# Side-chain replacements in a nanobody against an ArsR-type helix-turn-helix protein

Target, an HTH arsR-type domain-containing protein from Alphaproteobacteria: MTEPTAARVFQALADSTRRDMVERLTDHALSVSALAAPYDMSLTAVGQHLAILEAAELVVTQKTGRVRTCALTRSGFDILEGWLKARRSRWEQHLDRLGEILDDDHTF

Starting nanobody (VHH), the binder: QVQLVESGGALVQPGGSLRLSCAASGFTFDEYVLRWYRQAPGKEREWVAGMSSSGTYTSYEDSVKGRFTISRDDARNTVYLQMNSLKPEDTAVYYCNVASDEQYWGQGTQVTVSS

The site runs from target Leu30 to Thr44, covering a short helix around Ser33 to Ala37, a loop from Pro38 to Ser42 and the start of the next helix. The binder's CDR2 lies against the short helix, Arg35 of CDR1 and several framework residues face the helix end and loop, and CDR3 meets target Asp40 to Thr44. Residues are numbered sequentially along each chain, without an antibody numbering scheme.

All structures and effects below are computed predictions, and none has been checked by experiment. Each mutant is made from and compared with the reference, the best design up to that point, which is initially the starting nanobody.

## Isoleucine in place of Ser100

With isoleucine in place of binder Ser100, in CDR3, the modelled interaction gets weaker. The serine forms a main-chain hydrogen bond with the backbone of target Leu43, whereas the mutant has no reliable placement on the target. Isoleucine has the same backbone groups, so that bond alone does not explain the loss. Serine stays.

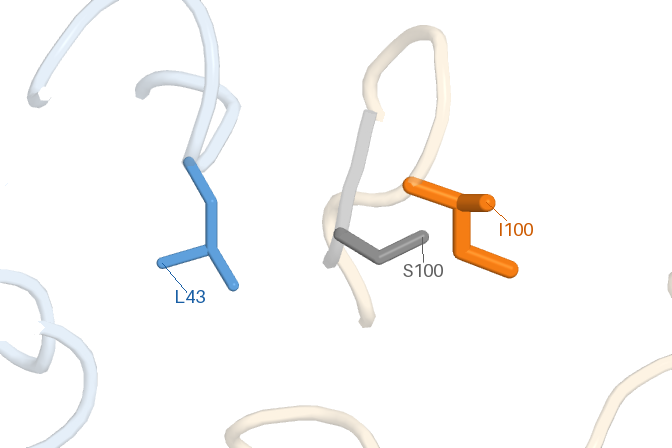
Isoleucine at binder position 100, overlaid on the reference pose near target Leu43, with the old side chain gray, the new one orange and target residues blue. Each close-up shows one of several predicted models, with close polar atoms joined by dashes; the discussion ignores those that don't recur across predictions.

## Aspartate in place of Ser53

Aspartate in place of Ser53, in the binder's CDR2, makes the modelled interaction stronger. It keeps the serine's backbone and side-chain hydrogen bonds to target Ser33 and also packs against that residue. Elsewhere, binder Val33 gains contact with target Ala36, and binder Tyr37 bonds to the backbone of target Asp40. A carboxylate plausibly suits this spot, since it accepts hydrogen bonds well and target Ser33 lies near a helix's partially positive amino end. This mutant becomes the reference.

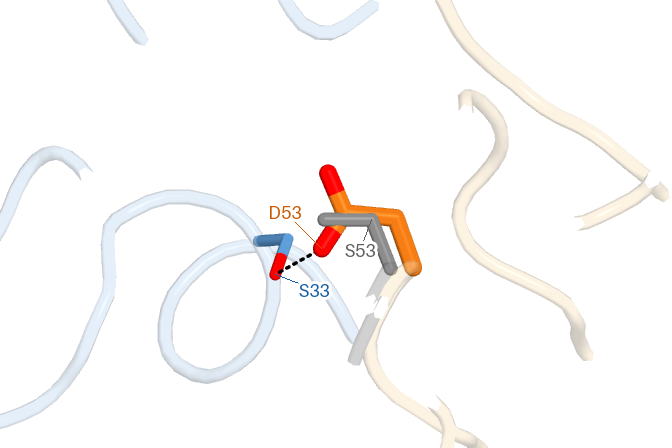
Aspartate at binder position 53 beside target Ser33.

## Tyrosine in place of Ser100

The modelled interaction becomes much weaker with tyrosine in place of binder Ser100. No dependable complex emerges, so the backbone bond to target Leu43 cannot be assessed and the cause remains unclear. The reference is unchanged.

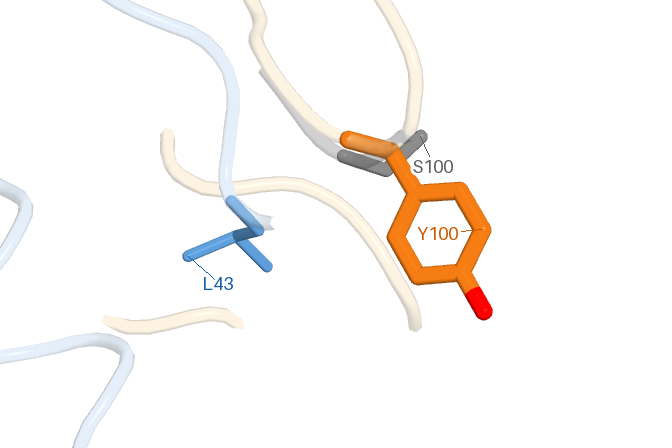
Tyrosine at binder position 100 with target Leu43.

## Alanine, serine and serine in place of Ser52, Asp53 and Thr56

Alanine in place of Ser52, serine in place of Asp53 and serine in place of Thr56, all in the binder's CDR2, together weaken the modelled interaction. Position 52 still rests on target Ser33 and Ala34, and position 56 makes no lasting contact either way. Ser53 keeps the hydrogen bonds to target Ser33 but loses the packing, and binder Val33 leaves target Ala36. This reverses gains seen with Asp53, making its removal the likeliest cause, although the replacements are not separated here. The set is dropped.

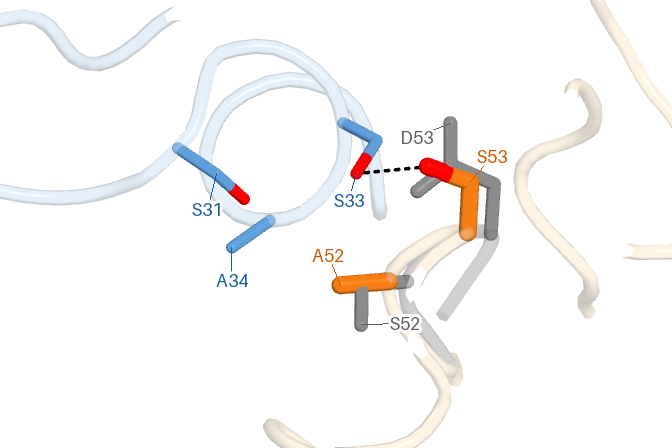
Alanine at binder position 52 and serine at 53, with target Ser31, Ser33 and Ala34.

## Asparagine, asparagine and threonine in place of Ser52, Asp53 and Ser100

A binder with asparagine in place of both Ser52 and Asp53, and threonine in place of Ser100, has a far weaker modelled interaction. The original residues touch target Ser33, Ala34 and Leu43, but the mutant's position is uncertain. It loses the charge at 53 and enlarges side chains in two loops, so no single cause can be assigned. None of these replacements is kept.

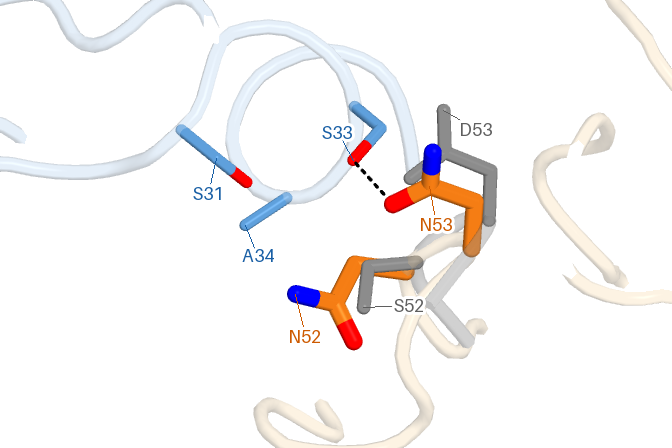
Asparagines at binder positions 52 and 53, with target Ser31, Ser33 and Ala34.

## Phenylalanine in place of Arg35

Phenylalanine in place of binder Arg35 greatly weakens the modelled interaction. The arginine packs against target Ala37 and hydrogen-bonds to the backbone of target Ala36, Ala37, Tyr39 and Met41. Carbonyls left exposed at the end of a helix are natural partners for a guanidinium group. A phenyl ring cannot donate such bonds, which probably explains why no convincing complex forms. Arginine stays.

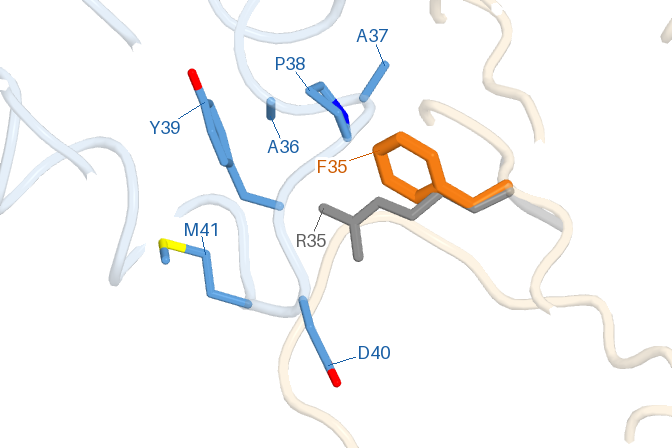
Phenylalanine at binder position 35, overlaid on the reference pose beside target Ala36 to Met41.

## Glycine in place of Ser100

Glycine in place of binder Ser100 leaves the modelled interaction essentially unchanged. The backbone bond to target Leu43 survives, although neighbouring binder Asp101 loses its hydrogen bond to target Thr44. The serine side chain therefore seems to contribute little. The reference is retained.

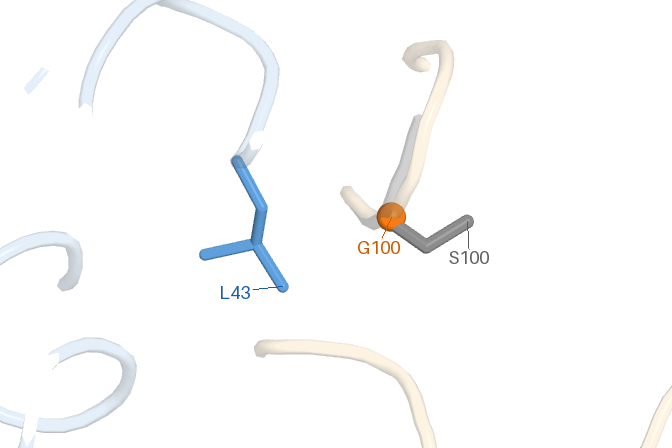
Glycine at binder position 100 next to target Leu43.

## Aspartate, asparagine and serine in place of Ser52, Ser100 and Asp101

With aspartate in place of Ser52, asparagine in place of Ser100 and serine in place of Asp101, the binder's modelled interaction holds about level. Asp52 still lies against target Ser33 and Ala34, and Asn100 preserves the backbone bond to target Leu43. Ser101 gives up the hydrogen bond to target Thr44 and only grazes it and Ser42. That bond again looks dispensable, though gains and losses could be cancelling. The mutant is not adopted.

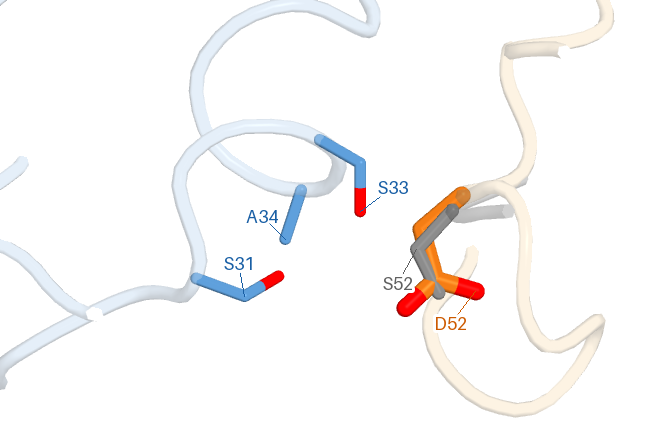
Aspartate at binder position 52, with target Ser31, Ser33 and Ala34.

## Methionine in place of Arg35

When methionine stands in place of binder Arg35, the modelled interaction is much weaker. Methionine is long and flexible like arginine, but offers neither charge nor side-chain donors to the target backbone between Ala36 and Met41. The mutant finds no settled position, suggesting that reach alone is insufficient. The replacement is discarded.

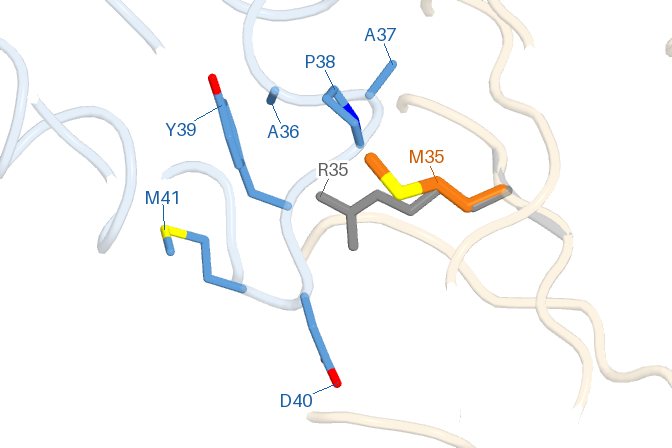
Methionine at binder position 35, overlaid on the reference pose beside target Ala36 to Met41.

## Tyrosine in place of Arg35

Tyrosine in place of binder Arg35 weakens the modelled interaction sharply. Again, the complex cannot be placed with confidence. A hydroxyl can donate a hydrogen bond, but on a rigid, neutral ring it presumably cannot reproduce arginine's network with target Ala36, Ala37, Tyr39 and Met41. Arg35 remains.

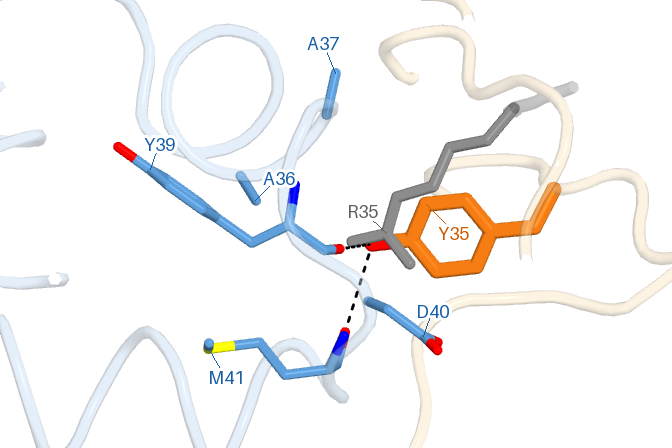
Tyrosine at binder position 35, with target Ala36, Ala37, Tyr39, Asp40 and Met41.

## Alanine in place of Ser52

With alanine in place of binder Ser52 as the only replacement, the modelled interaction gets stronger. Both side chains pack against target Ser33 and Ala34, so the hydroxyl appears unnecessary, and a methyl group may fit the helix surface better. Binder Asp53 gains a hydrogen bond to target Ser31, and binder Tyr57 gains one to target Arg24. In exchange, Asp53 loses its backbone bond to target Ser33, while binder Val33 and Arg35 stop packing against target Ala36 and Ala37, respectively.

This mutant becomes the reference. It also suggests that Ala52 was not itself the fault in the earlier CDR2 triple mutant.

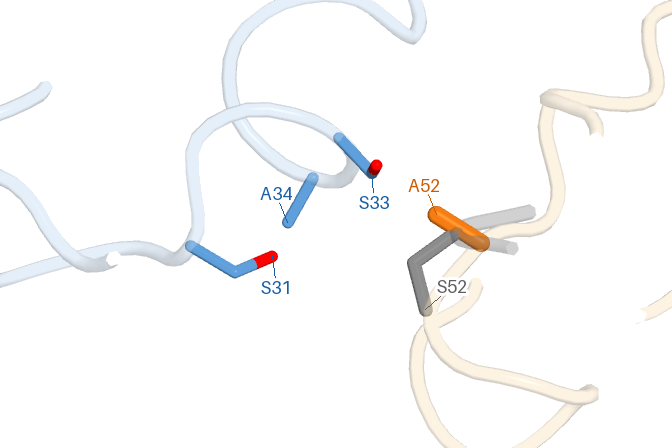
Alanine at binder position 52, with target Ser31, Ser33 and Ala34.

## Tyrosine in place of Gly50

A much weaker modelled interaction follows from tyrosine in place of Gly50, in the binder's CDR2. The glycine lightly touches target Ala37, where binder Trp47 and Arg35 also make contact. A large ring probably crowds this spot, and the mutant has no well-defined binding mode. Glycine stays.

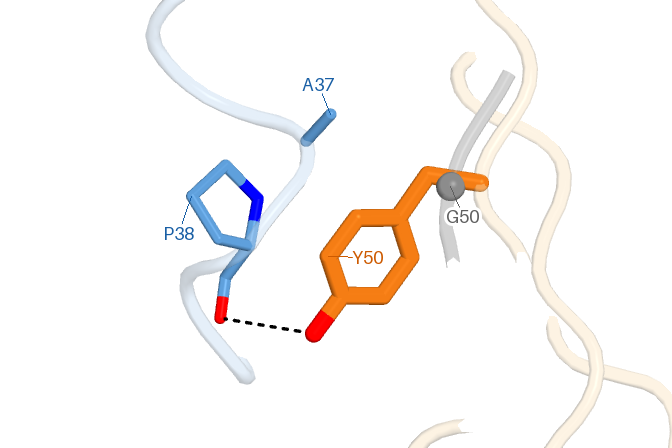
Tyrosine at binder position 50, with target Ala37 and Pro38.

## Alanine, serine and phenylalanine in place of Phe29, Thr56 and Ser100

Alanine in place of Phe29, serine in place of Thr56 and phenylalanine in place of Ser100 together strengthen the binder's modelled interaction. Positions 29 and 56 have no persistent target contact before or after, and Phe100 keeps the backbone bond to target Leu43. The gains lie in CDR1, where binder Asp30 packs and forms a salt bridge with target Arg66, and binder Glu31 meets target Val67. Contacts of binder Val33 with target Leu43, and of binder Trp105 with target Asp40, are lost.

Removing the ring at 29 may let CDR1 shift, but no replacement can be credited individually. Position 100 can evidently hold an aromatic ring in this setting, so size alone does not explain the earlier tyrosine result. All three replacements enter the reference.

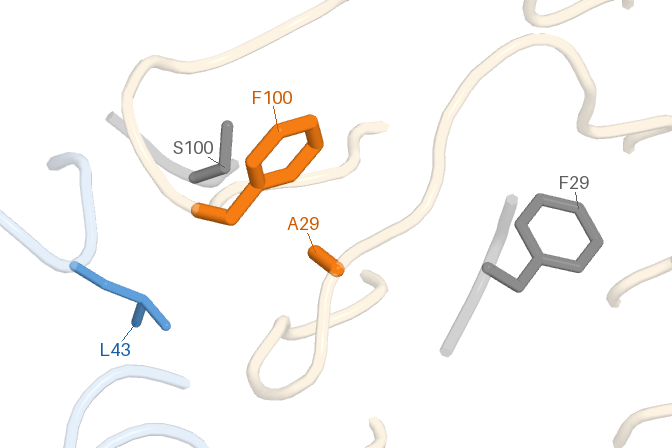
Phenylalanine at binder position 100 and alanine at 29, with target Leu43.

## Histidine in place of Ala99

Histidine in place of Ala99, in the binder's CDR3, makes the modelled interaction far weaker. The alanine just brushes target Met41, Ser42 and Leu43, and the mutant yields no trustworthy complex. An imidazole ring may need more room than exists beside the backbone bond at position 100. Alanine is retained.

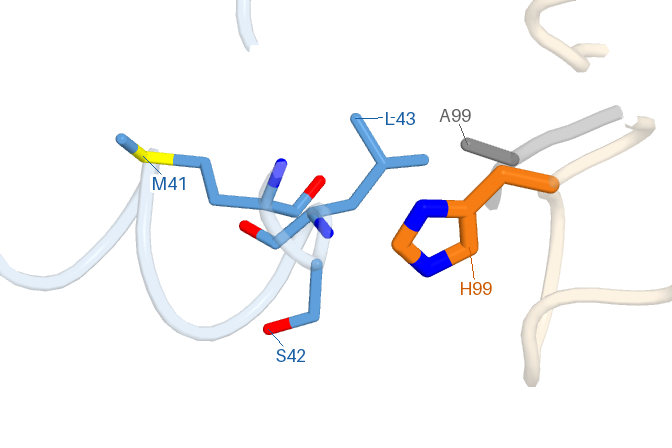
Histidine at binder position 99, with target Met41, Ser42 and Leu43.

## Phenylalanine, valine and valine in place of Arg35, Ala99 and Gln103

With phenylalanine in place of binder Arg35 and valine in place of both Ala99 and Gln103, the modelled interaction weakens greatly. The side chains that bond to the target backbone (Arg35) and to target Asp40 (Gln103) are gone, and no reliable arrangement results. Phe35 alone was already very damaging in an earlier reference, so little can be concluded about the valines. The set is dropped.

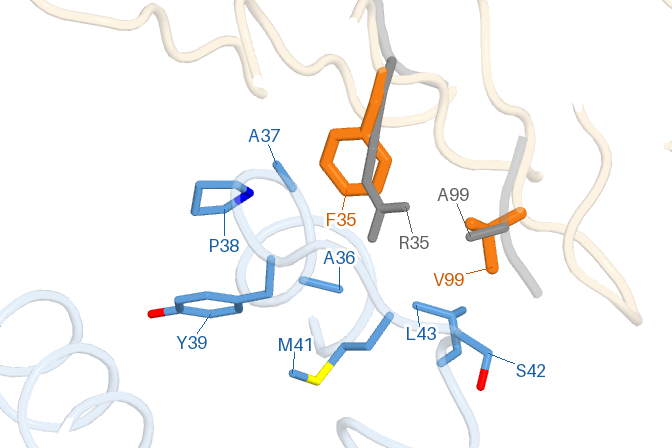
Phenylalanine at binder position 35 and valine at 99, overlaid on the reference pose with target Ala36 to Tyr39 and Met41 to Leu43.

## Lysine, serine and leucine in place of Val33, Asp53 and Asp101

The modelled interaction is much weaker with lysine in place of binder Val33, serine in place of Asp53 and leucine in place of Asp101. In the reference, Val33 rests on target Ser33 and Ala37, Asp53 bonds to target Ser31, and Asp101 makes a backbone bond with target Thr44. The mutant's placement is unresolved. A long, charged lysine may fit the compact helix contact poorly, but the lost carboxylates could also matter. The reference stands.

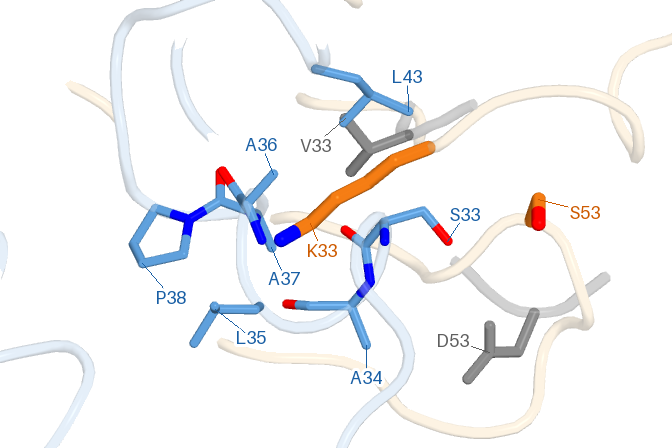
Lysine at binder position 33 and serine at 53, overlaid on the reference pose with target Ser33 to Pro38 and Leu43.

## Arginine in place of Gln103

Arginine in place of Gln103, in the binder's CDR3, leaves the modelled interaction far weaker. Glutamine hydrogen-bonds to target Asp40 and packs against Met41 and Ser42. Arginine keeps that packing, lies against Asp40, bonds to its backbone and adds a salt bridge to it. However, binder Glu31 loses contact with target Val67, and binder Asp101 loses its backbone bond to target Thr44. The longer side chain may displace the binder, although these contacts hardly explain so large a loss. Glutamine stays.

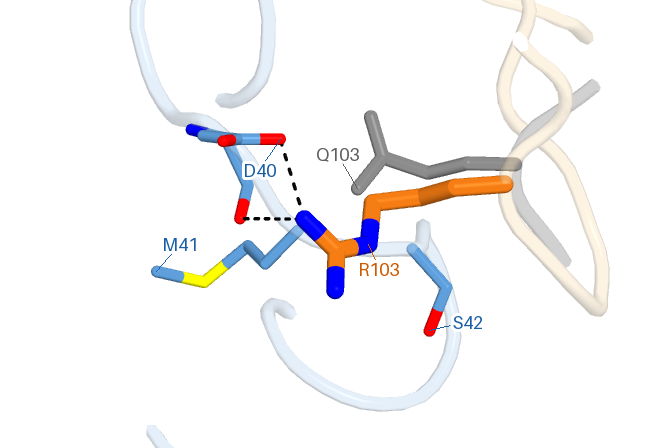
Arginine at binder position 103, with target Asp40, Met41 and Ser42.

## Phenylalanine, serine and threonine in place of Ala29, Asp53 and Ser56

Phenylalanine in place of Ala29, serine in place of Asp53 and threonine in place of Ser56 restore three of the binder's starting residues, and the modelled interaction gets much weaker. No credible complex is obtained. Of these positions only 53 steadily contacts the target in the reference, at Ser31, but 29 and 56 could act through loop shape. Ala52 and Phe100 thus appear insufficient by themselves. The reference is kept.

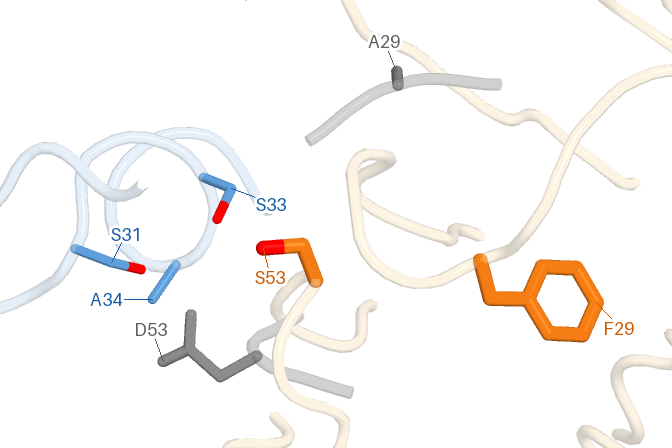
Serine at binder position 53 and phenylalanine at 29, overlaid on the reference pose with target Ser31, Ser33 and Ala34.

## The resulting design and what the target favors

The best design carries Ala29, Ala52, Asp53, Ser56 and Phe100. Its modelled interaction is far stronger than that of the starting nanobody, and its interface is predicted with confidence.

Its sequence: QVQLVESGGALVQPGGSLRLSCAASGFTADEYVLRWYRQAPGKEREWVAGMADSGSYTSYEDSVKGRFTISRDDARNTVYLQMNSLKPEDTAVYYCNVAFDEQYWGQGTQVTVSS

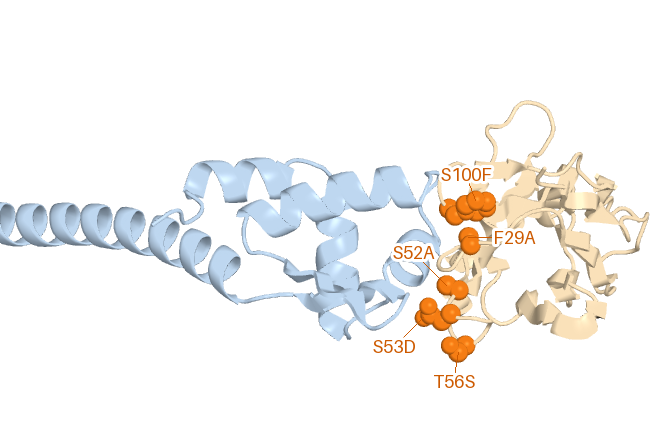
The whole final complex, with the target pale blue, the binder pale orange and the side chains that differ from the start as orange spheres.

The predictions favor arginine at binder position 35, bonding to the target backbone from Ala36 to Met41. Along the short target helix they favor a small side chain at 52, preferably alanine, and aspartate at 53 near target Ser31. Binder Val33, Trp47 and Tyr57 supply the surrounding packing, with Tyr57 also bonding to target Arg24. Acidic binder residues Asp30 and Glu31 form salt bridges with target Arg66 and Arg68 in the final model, though neither was varied.

In CDR3, the predictions favor keeping the backbone bond from position 100 to target Leu43, and glutamine at 103 beside target Asp40. The side chain at 100 follows no simple rule, and phenylalanine is supported only alongside Ala29 and Ser56. The models disfavor hydrophobic or aromatic residues at 35, rings at the small positions 50 and 99, and arginine at 103, even though it adds a salt bridge.